# Supplementary Note: Mutations in an Antibody Fv Facing an Aromatic and Acidic Surface of a DUF551 Domain-Containing Protein

A strand phenylalanine anchors this site, flanked by hydrophobic neighbors and a loop rich in aspartate and glutamate. It belongs to a DUF551 domain-containing protein from *Blautia hansenii*, and the binder is an antibody Fv. All structures here are modelled, and every effect on binding is a computed judgement, drawn from how a structure prediction model rated the interface, not a measurement.

Target sequence: MNVLEKILEEIKEATFQEDAPIYMGDMEVDGYVRASRIEEIIRSHMDDGSKSDWIPCSERLPEKPVFGEDSYIVQTNNIITPFSAFWDGEEWTDVSDDKVKGVIAWQPLPKRYKGK

Starting Fv, heavy then light chain: VH: QVQLLESGGKLVKPGGSLRLSCAASGFTFSKYYMIWIRQAPGKGLEWISYISNDEKYIIYADSLMGRFTISRDNAKNSLYLQMNSLRTEDTAVYYCARTEVIQEGWYIFRNPLRHWGQGTLVTVSS VL: DIVMTQSPLSLPVTPGEPASISCRSSQSVEDDDGYSYLEWYLQKPGQSPQLLIYLASNRFSGVPDRFSGSGSGTDFTLKISRVEAEDAGVYYCMQDVNGRGTFGGGTKVEIK

Here is the predicted structure of the unmutated complex.
């Protein structure tokens, strides 16, 4: 069983199912698992001898946001320094609301330290 | 300098219709999300509607029950609120406001309402 | 909609004294990454509202350091360490964690 199949099994085991409709805002969903729990499962499998926090856009893009935009760290093909950008499900935009061209990889923002 | 100027507020009868306008200047209007907020006389602020810069995302407060339509014309730097089936409880000062993008290190946010217009008064009365 | 409850509704304050305003949400306004999407606004008499605090605790540019916000999740506080005459007005909290905003009912701060 490869790493992706193991991750999928663990997500299935962590997925909460209901007999009645489940809602996230106005959206009805068939089942859910917390995004943080999915991340925990994925992170637990990432150490297979070579690690990268970057997700190539050629492998997958981020999910379409529930509303508006989500933010990520991006790497472009023409700027060495990574920077933060919004993702709306179709396009990347920077903090000046200009479209970002040439995004080749992305990663989640670091989680905020919450203390206790 | 960023400026937002609401207009079109007036006295209308219940059941009537009215279109409010918000003229924007001093910034590239087509890059910013816009919001309508209202305030009934002597009452608090009420969030009304949100429209993205490209009109892909439009949200209304539940209390409107489909009577209001937000729109924008980016070529004219203008935001609109079409109000139909007006009721006495729609009497309020109506503000337009611009979103802001704020960056703290890696964290970027599109929410705070830094720039508000002066408001336009809509009175719904017999 | 997420209901925002402010207290007190009215707060008379002697100049130079501290003030504290509470805001409570009916459900968490914190996203999965720990950001509380809560703002504080001041509406001075006869004026449009102005932003004071965003993300629960960050002072907006140009806001005096006597204003401070705190809290997370569902319980939030705005404090004014030494109230000045120009601070009179109505204070509103507002959340927009899922893009749909709601305001608290307001707290009127009056200078005695």
């Amino acid at each position: 069983m490869n790493v992706l199949e193991k991750i999928l099994e663990e997500i299935k085991e962590a997925t909460f199912q209901e007999d009645a409709p489940i809602y996230m805002g106005d959206m009805e969903v068939d089942g859910y698992v917390r995004a943080s729990r999915i991340e925990e499962i994925i992170r637990s499998h990432m150490d297979d001898g070579s690690k990268s926090d970057w997700i190539p856009c050629s492998e997958r893009l981020p999910e379409k946001p529930v509303f508006g935009e989500d933010s990520y760290i991006v790497q472009t093909n023409n700027i060495i320094t990574p920077f933060s950008a919004f993702w709306d499900g179709e396009e990347w935009t920077d903090v000046s609301d200009d479209k970002v061209k040439g995004v080749i990889a992305w990663q989640p923002l670091p989680k905020r330290y919450k203390g206790k | 300098q960023v400026q937002l100027l609401e207009s079109g507020g007036k006295l209308v009868k219940p059941g009537g219709s009215l279109r409010l306008s918000c003229a924007a200047s001093g910034f590239t209007f087509s890059k910013y999300y816009m919001i309508w907020i209202r305030q009934a006389p002597g009452k608090g602020l009420e969030w009304i509607s949100y429209i993205s810069n490209d009109e892909k995302y439009i949200i209304y407060a539940d209390s409107l029950m489909g009577r209001f339509t937000i729109s924008r014309d980016n070529a004219k730097n203008s935001l609109y609120l079409q109000m139909n089936s007006l009721r006495t409880e729609d009497t309020a000062v109506y503000y337009c406001a611009r979103t802001e993008v704020i960056q703290e290190g890696w964290y970027i946010f599109r929410n705070p309402l830094r720039h508000w217009g002066q408001g336009t008064l809509v009175t719904v009365s017999s | 909609d997420i209901v925002m409850t402010q207290s007190p509704l009215s707060l008379p304050v002697t100049p130079g004294e501290p003030a504290s305003i509470s805001c409570r949400s009916s459900q968490s306004v914190e996203d999965d990454d720990g950001y509380s999407y809560l703002e504080w606004y001041l509406q001075k008499p006869g004026q449009s509202p102005q932003l004071l605090i965003y993300l629960a605790s960050n002072r907006f540019s140009g806001v005096p350091d006597r204003f401070s916000g705190s809290g997370s999740g569902t319980d939030f506080t705005l404090k004014i360490s030494r109230v000045e005459a120009e601070d009179a007005g109505v204070y509103y909290c507002m959340q927009d964690v899922n893009g749909r905003g709601t305001f608290g009912g307001g707290t009127k701060v009056e200078i005695k």

Numbering runs sequentially along each chain as shown. The phenylalanine is target Phe86. In the starting model, heavy-chain Val101, Ile108 and Arg110, all in CDR-H3, pack against it, while heavy-chain Trp106 covers target Ile73, Pro82, Phe83 and Pro110. Heavy-chain Lys31 and Lys56 pair with target acids, but heavy-chain Asp54 lies close to target Asp88, a like charge. The light chain contributes little beyond contacts with target Arg112. This design is the first incumbent.

## Light-chain D33K

This mutant changes one CDR-L1 residue, light-chain Asp33, to lysine. Predicted affinity for the target after D33K: improved. The aspartate makes only marginal contact with target Lys111 and Arg112. Lys33 packs on target Leu109 and forms a backbone-to-backbone hydrogen bond with Arg112. Charge alone would not favor a lysine beside these basic residues, so the longer side chain's reach to Leu109 is the likelier benefit. D33K enters the incumbent.

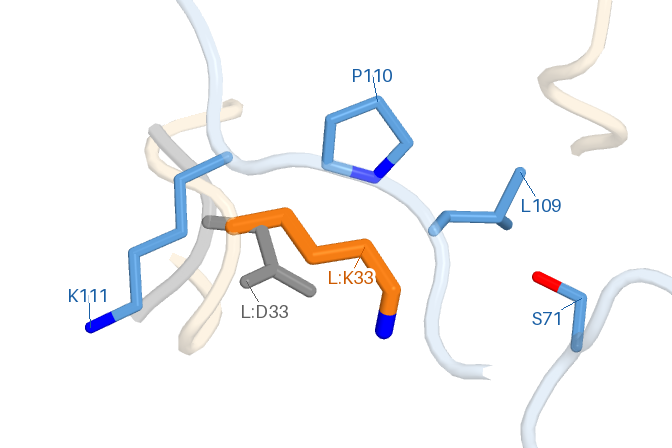
Light-chain D33K, with the old side chain in gray, the new one in orange and target residues, including Leu109 and Lys111, in blue. Only one of the repeated predictions is pictured each time, with dashes for its possible hydrogen bonds; the text goes by what most predictions agree on, which may be fewer bonds.

## Heavy-chain N53S and D54K

Two neighboring CDR-H2 residues change together. Judged against the incumbent, N53S plus D54K confers improved binding to the target, by prediction. Asn53 only grazes target Asp97, whereas Ser53 hydrogen-bonds to it. Asp54 has no stable contact in the incumbent, whereas Lys54 forms a salt bridge with target Asp98. Some contacts are lost elsewhere, including the heavy-chain Lys56 salt bridge with target Glu90. A positive charge probably suits this acidic loop better than a negative one, though the pair is not separated. Both mutations are carried forward.

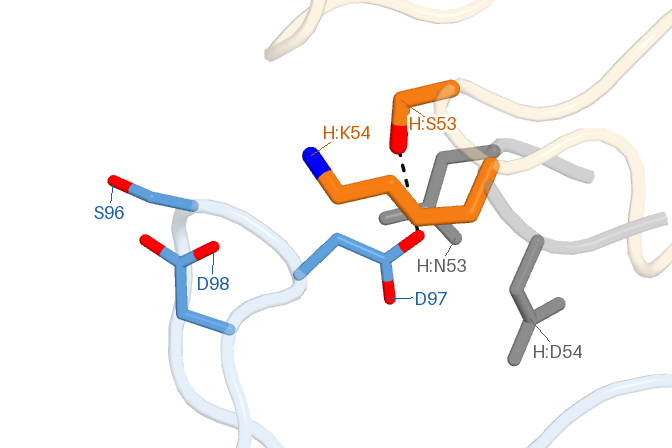
Heavy-chain N53S and D54K near target Ser96, Asp97 and Asp98.

## Heavy-chain K56N, Y107L and I108F

This mutant combines one CDR-H2 mutation with two in CDR-H3. Together, K56N, Y107L and I108F are a predicted loss for binding. Lys56 holds salt bridges with target Asp88 and Glu91; Asn56 has only slight contact with Asp88. Leu107 loses Tyr107's packing on target Leu109 and its side-chain hydrogen bond to the backbone of Pro110. Phe108 keeps the packing of Ile108 on target Ser84, Phe86 and Val95. The missing lysine charge may contribute, but the trio cannot be untangled. The incumbent stands.

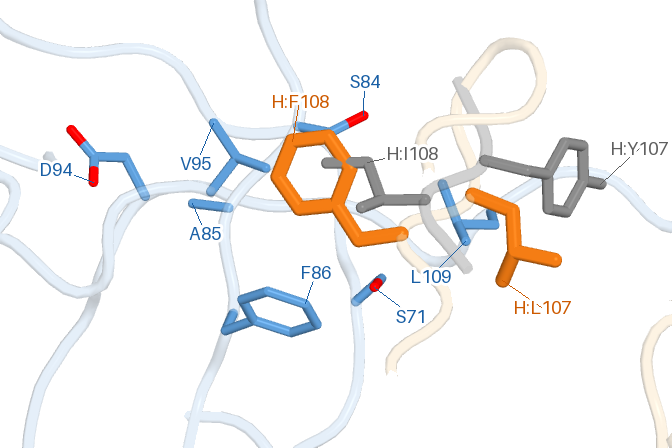
Heavy-chain Y107L and I108F near target Phe86, Val95 and Leu109.

## Heavy-chain K31F and light-chain Y35G

Here a CDR-H1 mutation accompanies one in CDR-L1. K31F with Y35G is expected to leave binding roughly as it is. Heavy-chain Lys31 packs on target Ser96 and pairs with Asp98; Phe31 gives up the salt bridge, keeps the packing and adds a hydrogen bond from its backbone to Ser96. Light-chain Tyr35 packs on target Arg112, which Gly35 hardly reaches. Lys54 also pairs with Asp98 in the incumbent, which may soften the loss of Lys31's charge. The incumbent is retained.

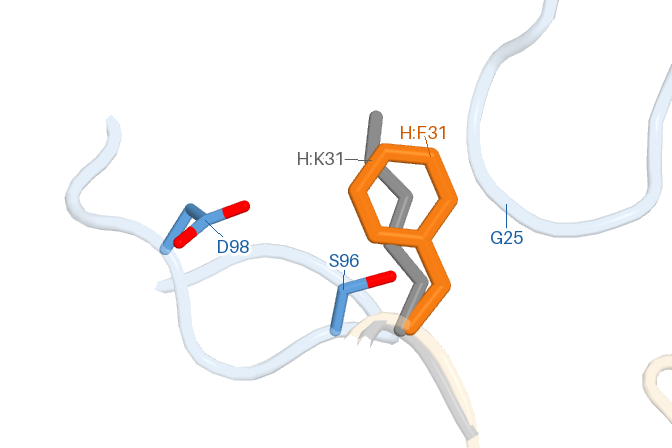
Heavy-chain K31F near target Ser96 and Asp98, with the old binder laid onto the new pose.

## Heavy-chain K54I and W106S

One mutation falls in CDR-H2, the other in CDR-H3. Swapping in K54I and W106S is predicted to leave the Fv a far weaker binder of the target. In the incumbent, Lys54 pairs with target Asp98, while Trp106 packs on Ile73, Pro82, Phe83 and Leu109 and hydrogen-bonds through its backbone to Ser84. Neither replacement is placed reliably by the model. Serine is probably too small to replace tryptophan's hydrophobic surface, but the two effects remain entangled. Neither mutation is kept.

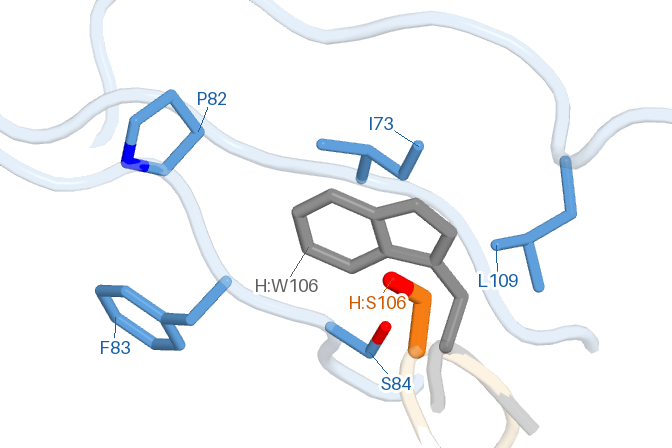
Heavy-chain W106S near target Ile73, Pro82, Phe83 and Leu109.

## Heavy-chain Y57R and light-chain Y35R

This mutant places an arginine in CDR-H2 and another in CDR-L1. Benchmarked against the incumbent, the Y57R and Y35R mutant ranks about equally for predicted binding. Heavy-chain Tyr57 packs on target Phe67 and Gly68, with a side-chain hydrogen bond to the backbone of Gly68. Arg57 keeps that bond and the Gly68 packing, and adds a salt bridge with Glu69. Light-chain Arg35 loses the packing on target Arg112. The new salt bridge may offset lost aromatic contact. The incumbent does not change.

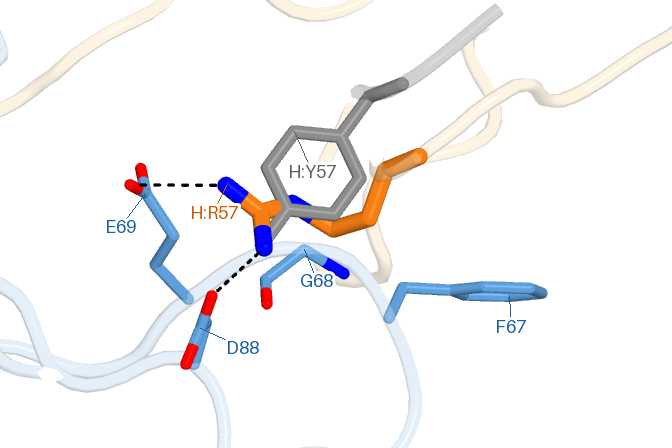
Heavy-chain Y57R near target Phe67, Gly68 and Glu69.

## Heavy-chain W106T

This single mutation revisits the CDR-H3 tryptophan. Predicted affinity for the target after W106T: reduced. Thr106 preserves the backbone hydrogen bond to target Ser84 but loses all packing on Ile73, Pro82, Phe83 and Leu109. New contacts from heavy-chain Lys56 to target Glu90 and from Tyr57 to Asp88 do not compensate. With no other mutation present, the loss belongs to this position, and the missing hydrophobic surface is its likely cause. Trp106 stays.

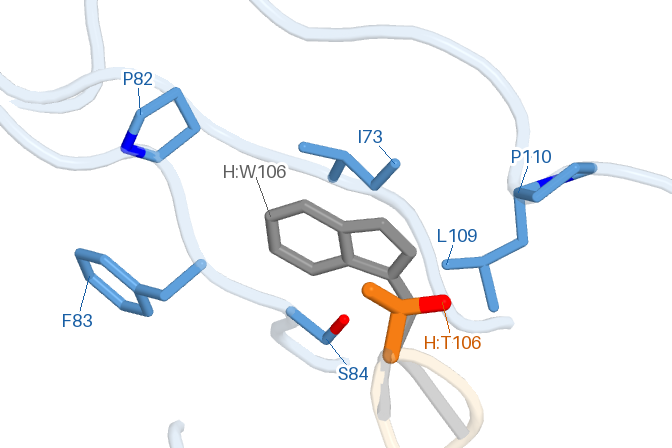
Heavy-chain W106T near target Ile73, Pro82, Phe83 and Leu109.

## Heavy-chain K31N and light-chain G99W

CDR-H1 and CDR-L3 each receive one mutation. Judged against the incumbent, K31N with G99W confers improved binding to the target, by prediction. Asn31 retains packing on target Ser96 but drops the salt bridge with Asp98. Light-chain Gly99 only skims target Phe67, whereas Trp99 packs on Phe67, Gly68 and Glu69. Heavy-chain Arg110 also gains a salt bridge with target Asp97. The large aromatic surface of Trp99 is a plausible source of the gain, though no mutant isolates it. Both mutations join the incumbent.

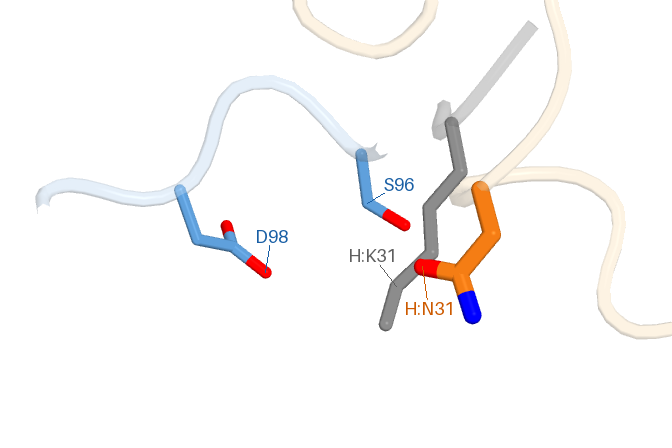
Heavy-chain K31N near target Ser96 and Asp98.

## Heavy-chain Y57T, W106S and Y107F

One CDR-H2 and two CDR-H3 residues change at once. The combination of Y57T, W106S and Y107F is a large predicted loss for binding. The incumbent's Tyr57 contacts target Gly68 and Glu69, Trp106 covers its hydrophobic cluster, and Tyr107 packs on Leu109 and Pro110 with a side-chain hydrogen bond to the backbone of Pro110. None of the three replacements is placed with confidence. Losing Trp106's bulk probably matters, given the result of W106T alone, but the other shares are unknown. The incumbent survives.

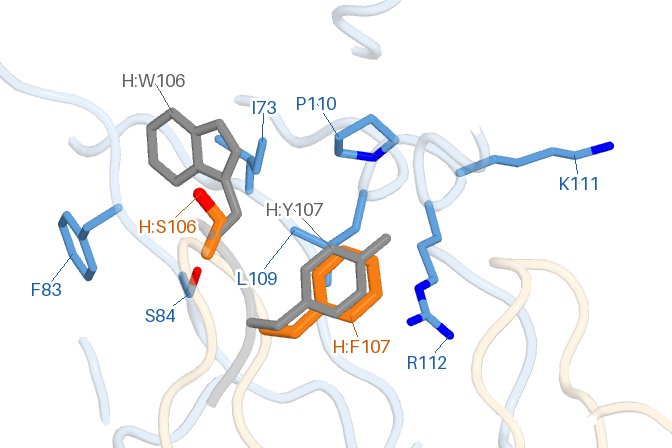
Heavy-chain W106S and Y107F near target Phe83, Leu109 and Pro110.

## Light-chain S36Y

This mutant enlarges one CDR-L1 side chain. S36Y is expected to leave binding about as it is. Ser36 has no stable target contact, and Tyr36 makes only slight contact with target Arg112 and Lys114. Light-chain Asp32 also comes near target Asp70, a like charge. The added aromatic ring probably finds too little surface to matter. Ser36 remains.

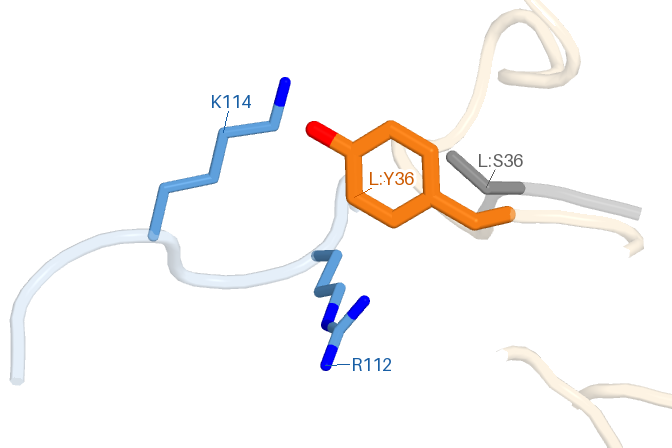
Light-chain S36Y near target Arg112 and Lys114.

## Heavy-chain T99Q, Y107K and I108L

Three CDR-H3 residues change together. Swapping in T99Q, Y107K and I108L is predicted to leave the Fv a stronger binder of the target. Position 99 has no stable target contact before or after. Lys107 keeps packing on target Leu109 but loses Tyr107's contacts with Pro110. Leu108 holds Phe86 and Val95, extends its packing to Ser71, Ser84 and Ala85, and gains a backbone hydrogen bond to Ser71. Leucine's broader hydrophobic contact may help, but credit cannot be assigned within the trio. All three mutations are carried forward.

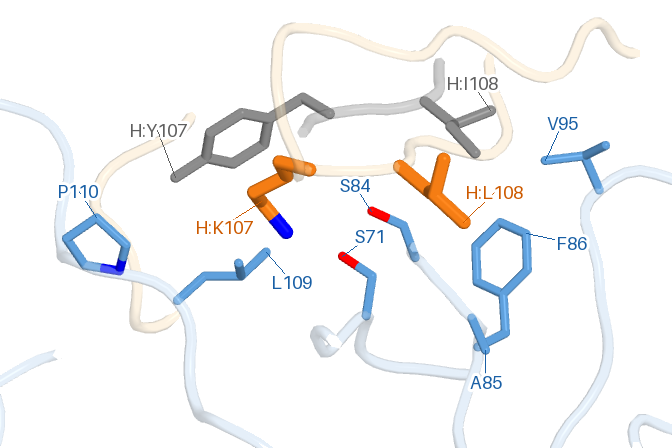
Heavy-chain Y107K and I108L near target Ser71, Phe86, Val95 and Leu109.

## Heavy-chain R114E and light-chain S36Y

A charge reversal late in CDR-H3 joins the tyrosine tried earlier in CDR-L1. Benchmarked against the incumbent, the R114E and S36Y mutant ranks far lower for predicted binding. Neither original residue has a stable target contact, and neither replacement is placed with confidence. The interface contacts therefore do not explain the drop. S36Y was neutral on the previous incumbent, which casts suspicion on R114E. Neither mutation is adopted.

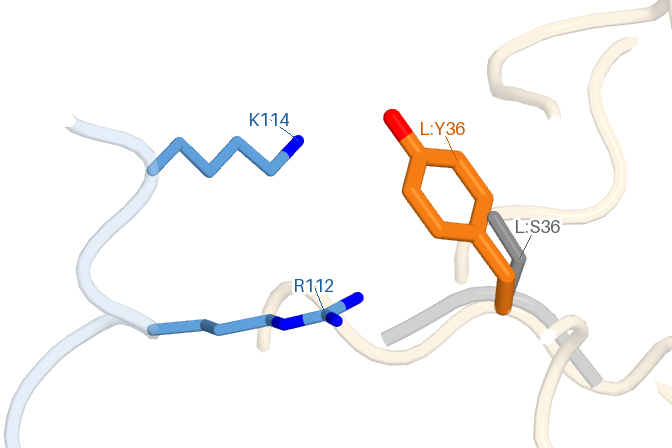
Light-chain S36Y near target Arg112 and Lys114, with the mutant laid onto the earlier design's pose.

## Heavy-chain N31T and light-chain N98Y

This mutant alters CDR-H1 and CDR-L3. Predicted affinity for the target after N31T and N98Y: about unchanged. Thr31 packs on target Ser96 just as Asn31 does, and light-chain Tyr98 packs on target Phe67 just as Asn98 does. Preserved contacts fit the flat result. The incumbent keeps both asparagines.

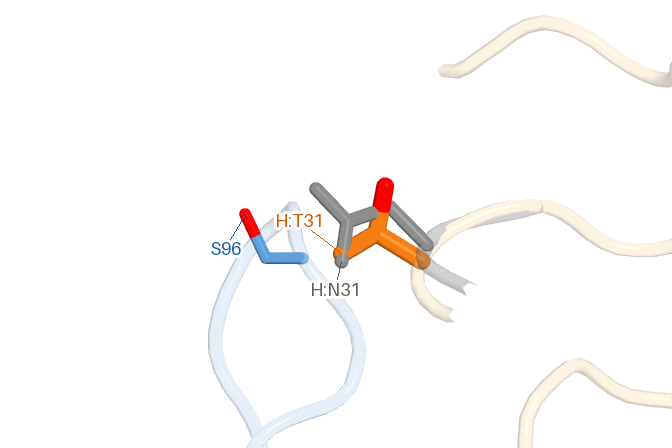
Heavy-chain N31T near target Ser96.

## Heavy-chain L108H

A single CDR-H3 mutation replaces leucine with histidine. Judged against the incumbent, L108H confers diminished binding to the target, by prediction. Leu108 packs on target Ser71, Ser84, Ala85, Phe86 and Val95, with a backbone hydrogen bond to Ser71. His108 packs only on Val95 and hydrogen-bonds to Ser84. A polar ring is probably a poorer match for this largely hydrophobic patch. Leu108 stays.

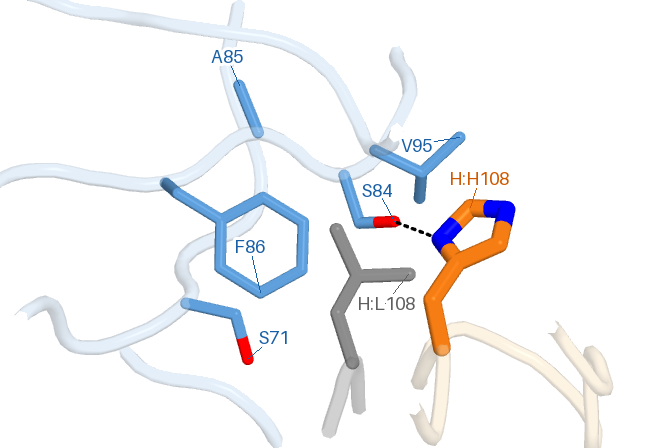
Heavy-chain L108H near target Ser84, Phe86 and Val95.

## Light-chain S36Y on the Leu108 incumbent

The CDR-L1 tyrosine now stands alone on the current incumbent. S36Y is predicted to be roughly binding-neutral. Tyr36 forms a hydrogen bond with target Lys114 that Ser36 lacks, yet this brings no clear benefit, perhaps because the contact is peripheral. Since S36Y is harmless here, the large loss seen when it accompanies R114E points to the glutamate. The incumbent is unchanged.

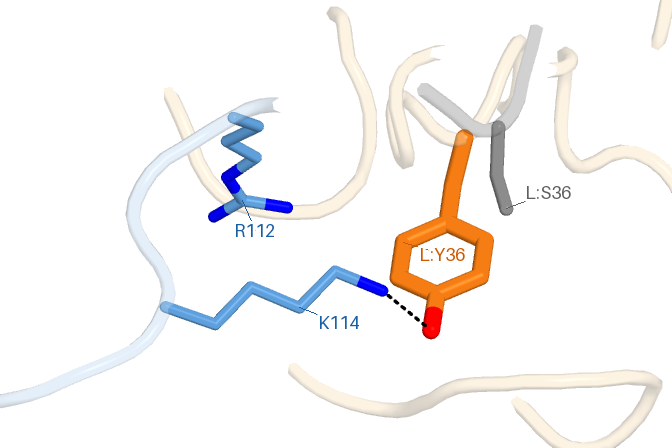
Light-chain S36Y near target Arg112 and Lys114.

## The best design

The overall best is the incumbent carrying heavy-chain K31N, N53S, D54K, T99Q, Y107K and I108L with light-chain D33K and G99W. It is predicted to bind far better than the start, though confidence in its modelled interface is only moderate.

Best design, heavy then light chain: VH: QVQLLESGGKLVKPGGSLRLSCAASGFTFSNYYMIWIRQAPGKGLEWISYISSKEKYIIYADSLMGRFTISRDNAKNSLYLQMNSLRTEDTAVYYCARQEVIQEGWKLFRNPLRHWGQGTLVTVSS VL: DIVMTQSPLSLPVTPGEPASISCRSSQSVEDDKGYSYLEWYLQKPGQSPQLLIYLASNRFSGVPDRFSGSGSGTDFTLKISRVEAEDAGVYYCMQDVNWRGTFGGGTKVEIK

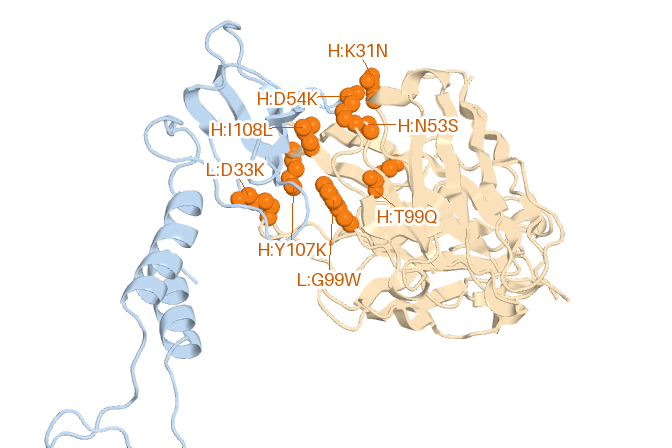
The whole complex, with the target in pale blue, the binder in pale orange and side chains that differ from the start as orange spheres.

## What this target wants from a binder

The predictions favor a hydrophobic CDR-H3 core. Heavy-chain position 106 wants tryptophan: threonine alone weakens predicted binding, and serine appears only in badly losing combinations. Position 108 wants an aliphatic side chain, with leucine part of a gain and histidine a loss; phenylalanine appears only in a losing trio, so its own effect is unknown.

Around that core, the acidic loop favors positive charge from CDR-H2. Lys54 arrives in a winning pair, and Lys56 meets target Asp88, Glu90 and Glu91 in the best model, although its replacement was tested only alongside other mutations. Heavy-chain position 31 is more permissive, since losing its lysine is tolerated in each combination tried. Position 57 accepts arginine in a neutral pair, while position 107 can be lysine within a winning trio.

On the light chain, Lys33 is favored for its contact near Leu109, and Trp99 is a promising but unisolated partner for the Phe67 to Glu69 stretch. Positions 35 and 36 offer little leverage in the variants tried.

The predictions advise against shrinking Trp106, placing a polar ring at position 108, or putting glutamate at heavy-chain position 114, where the harm is clear but its mechanism is not.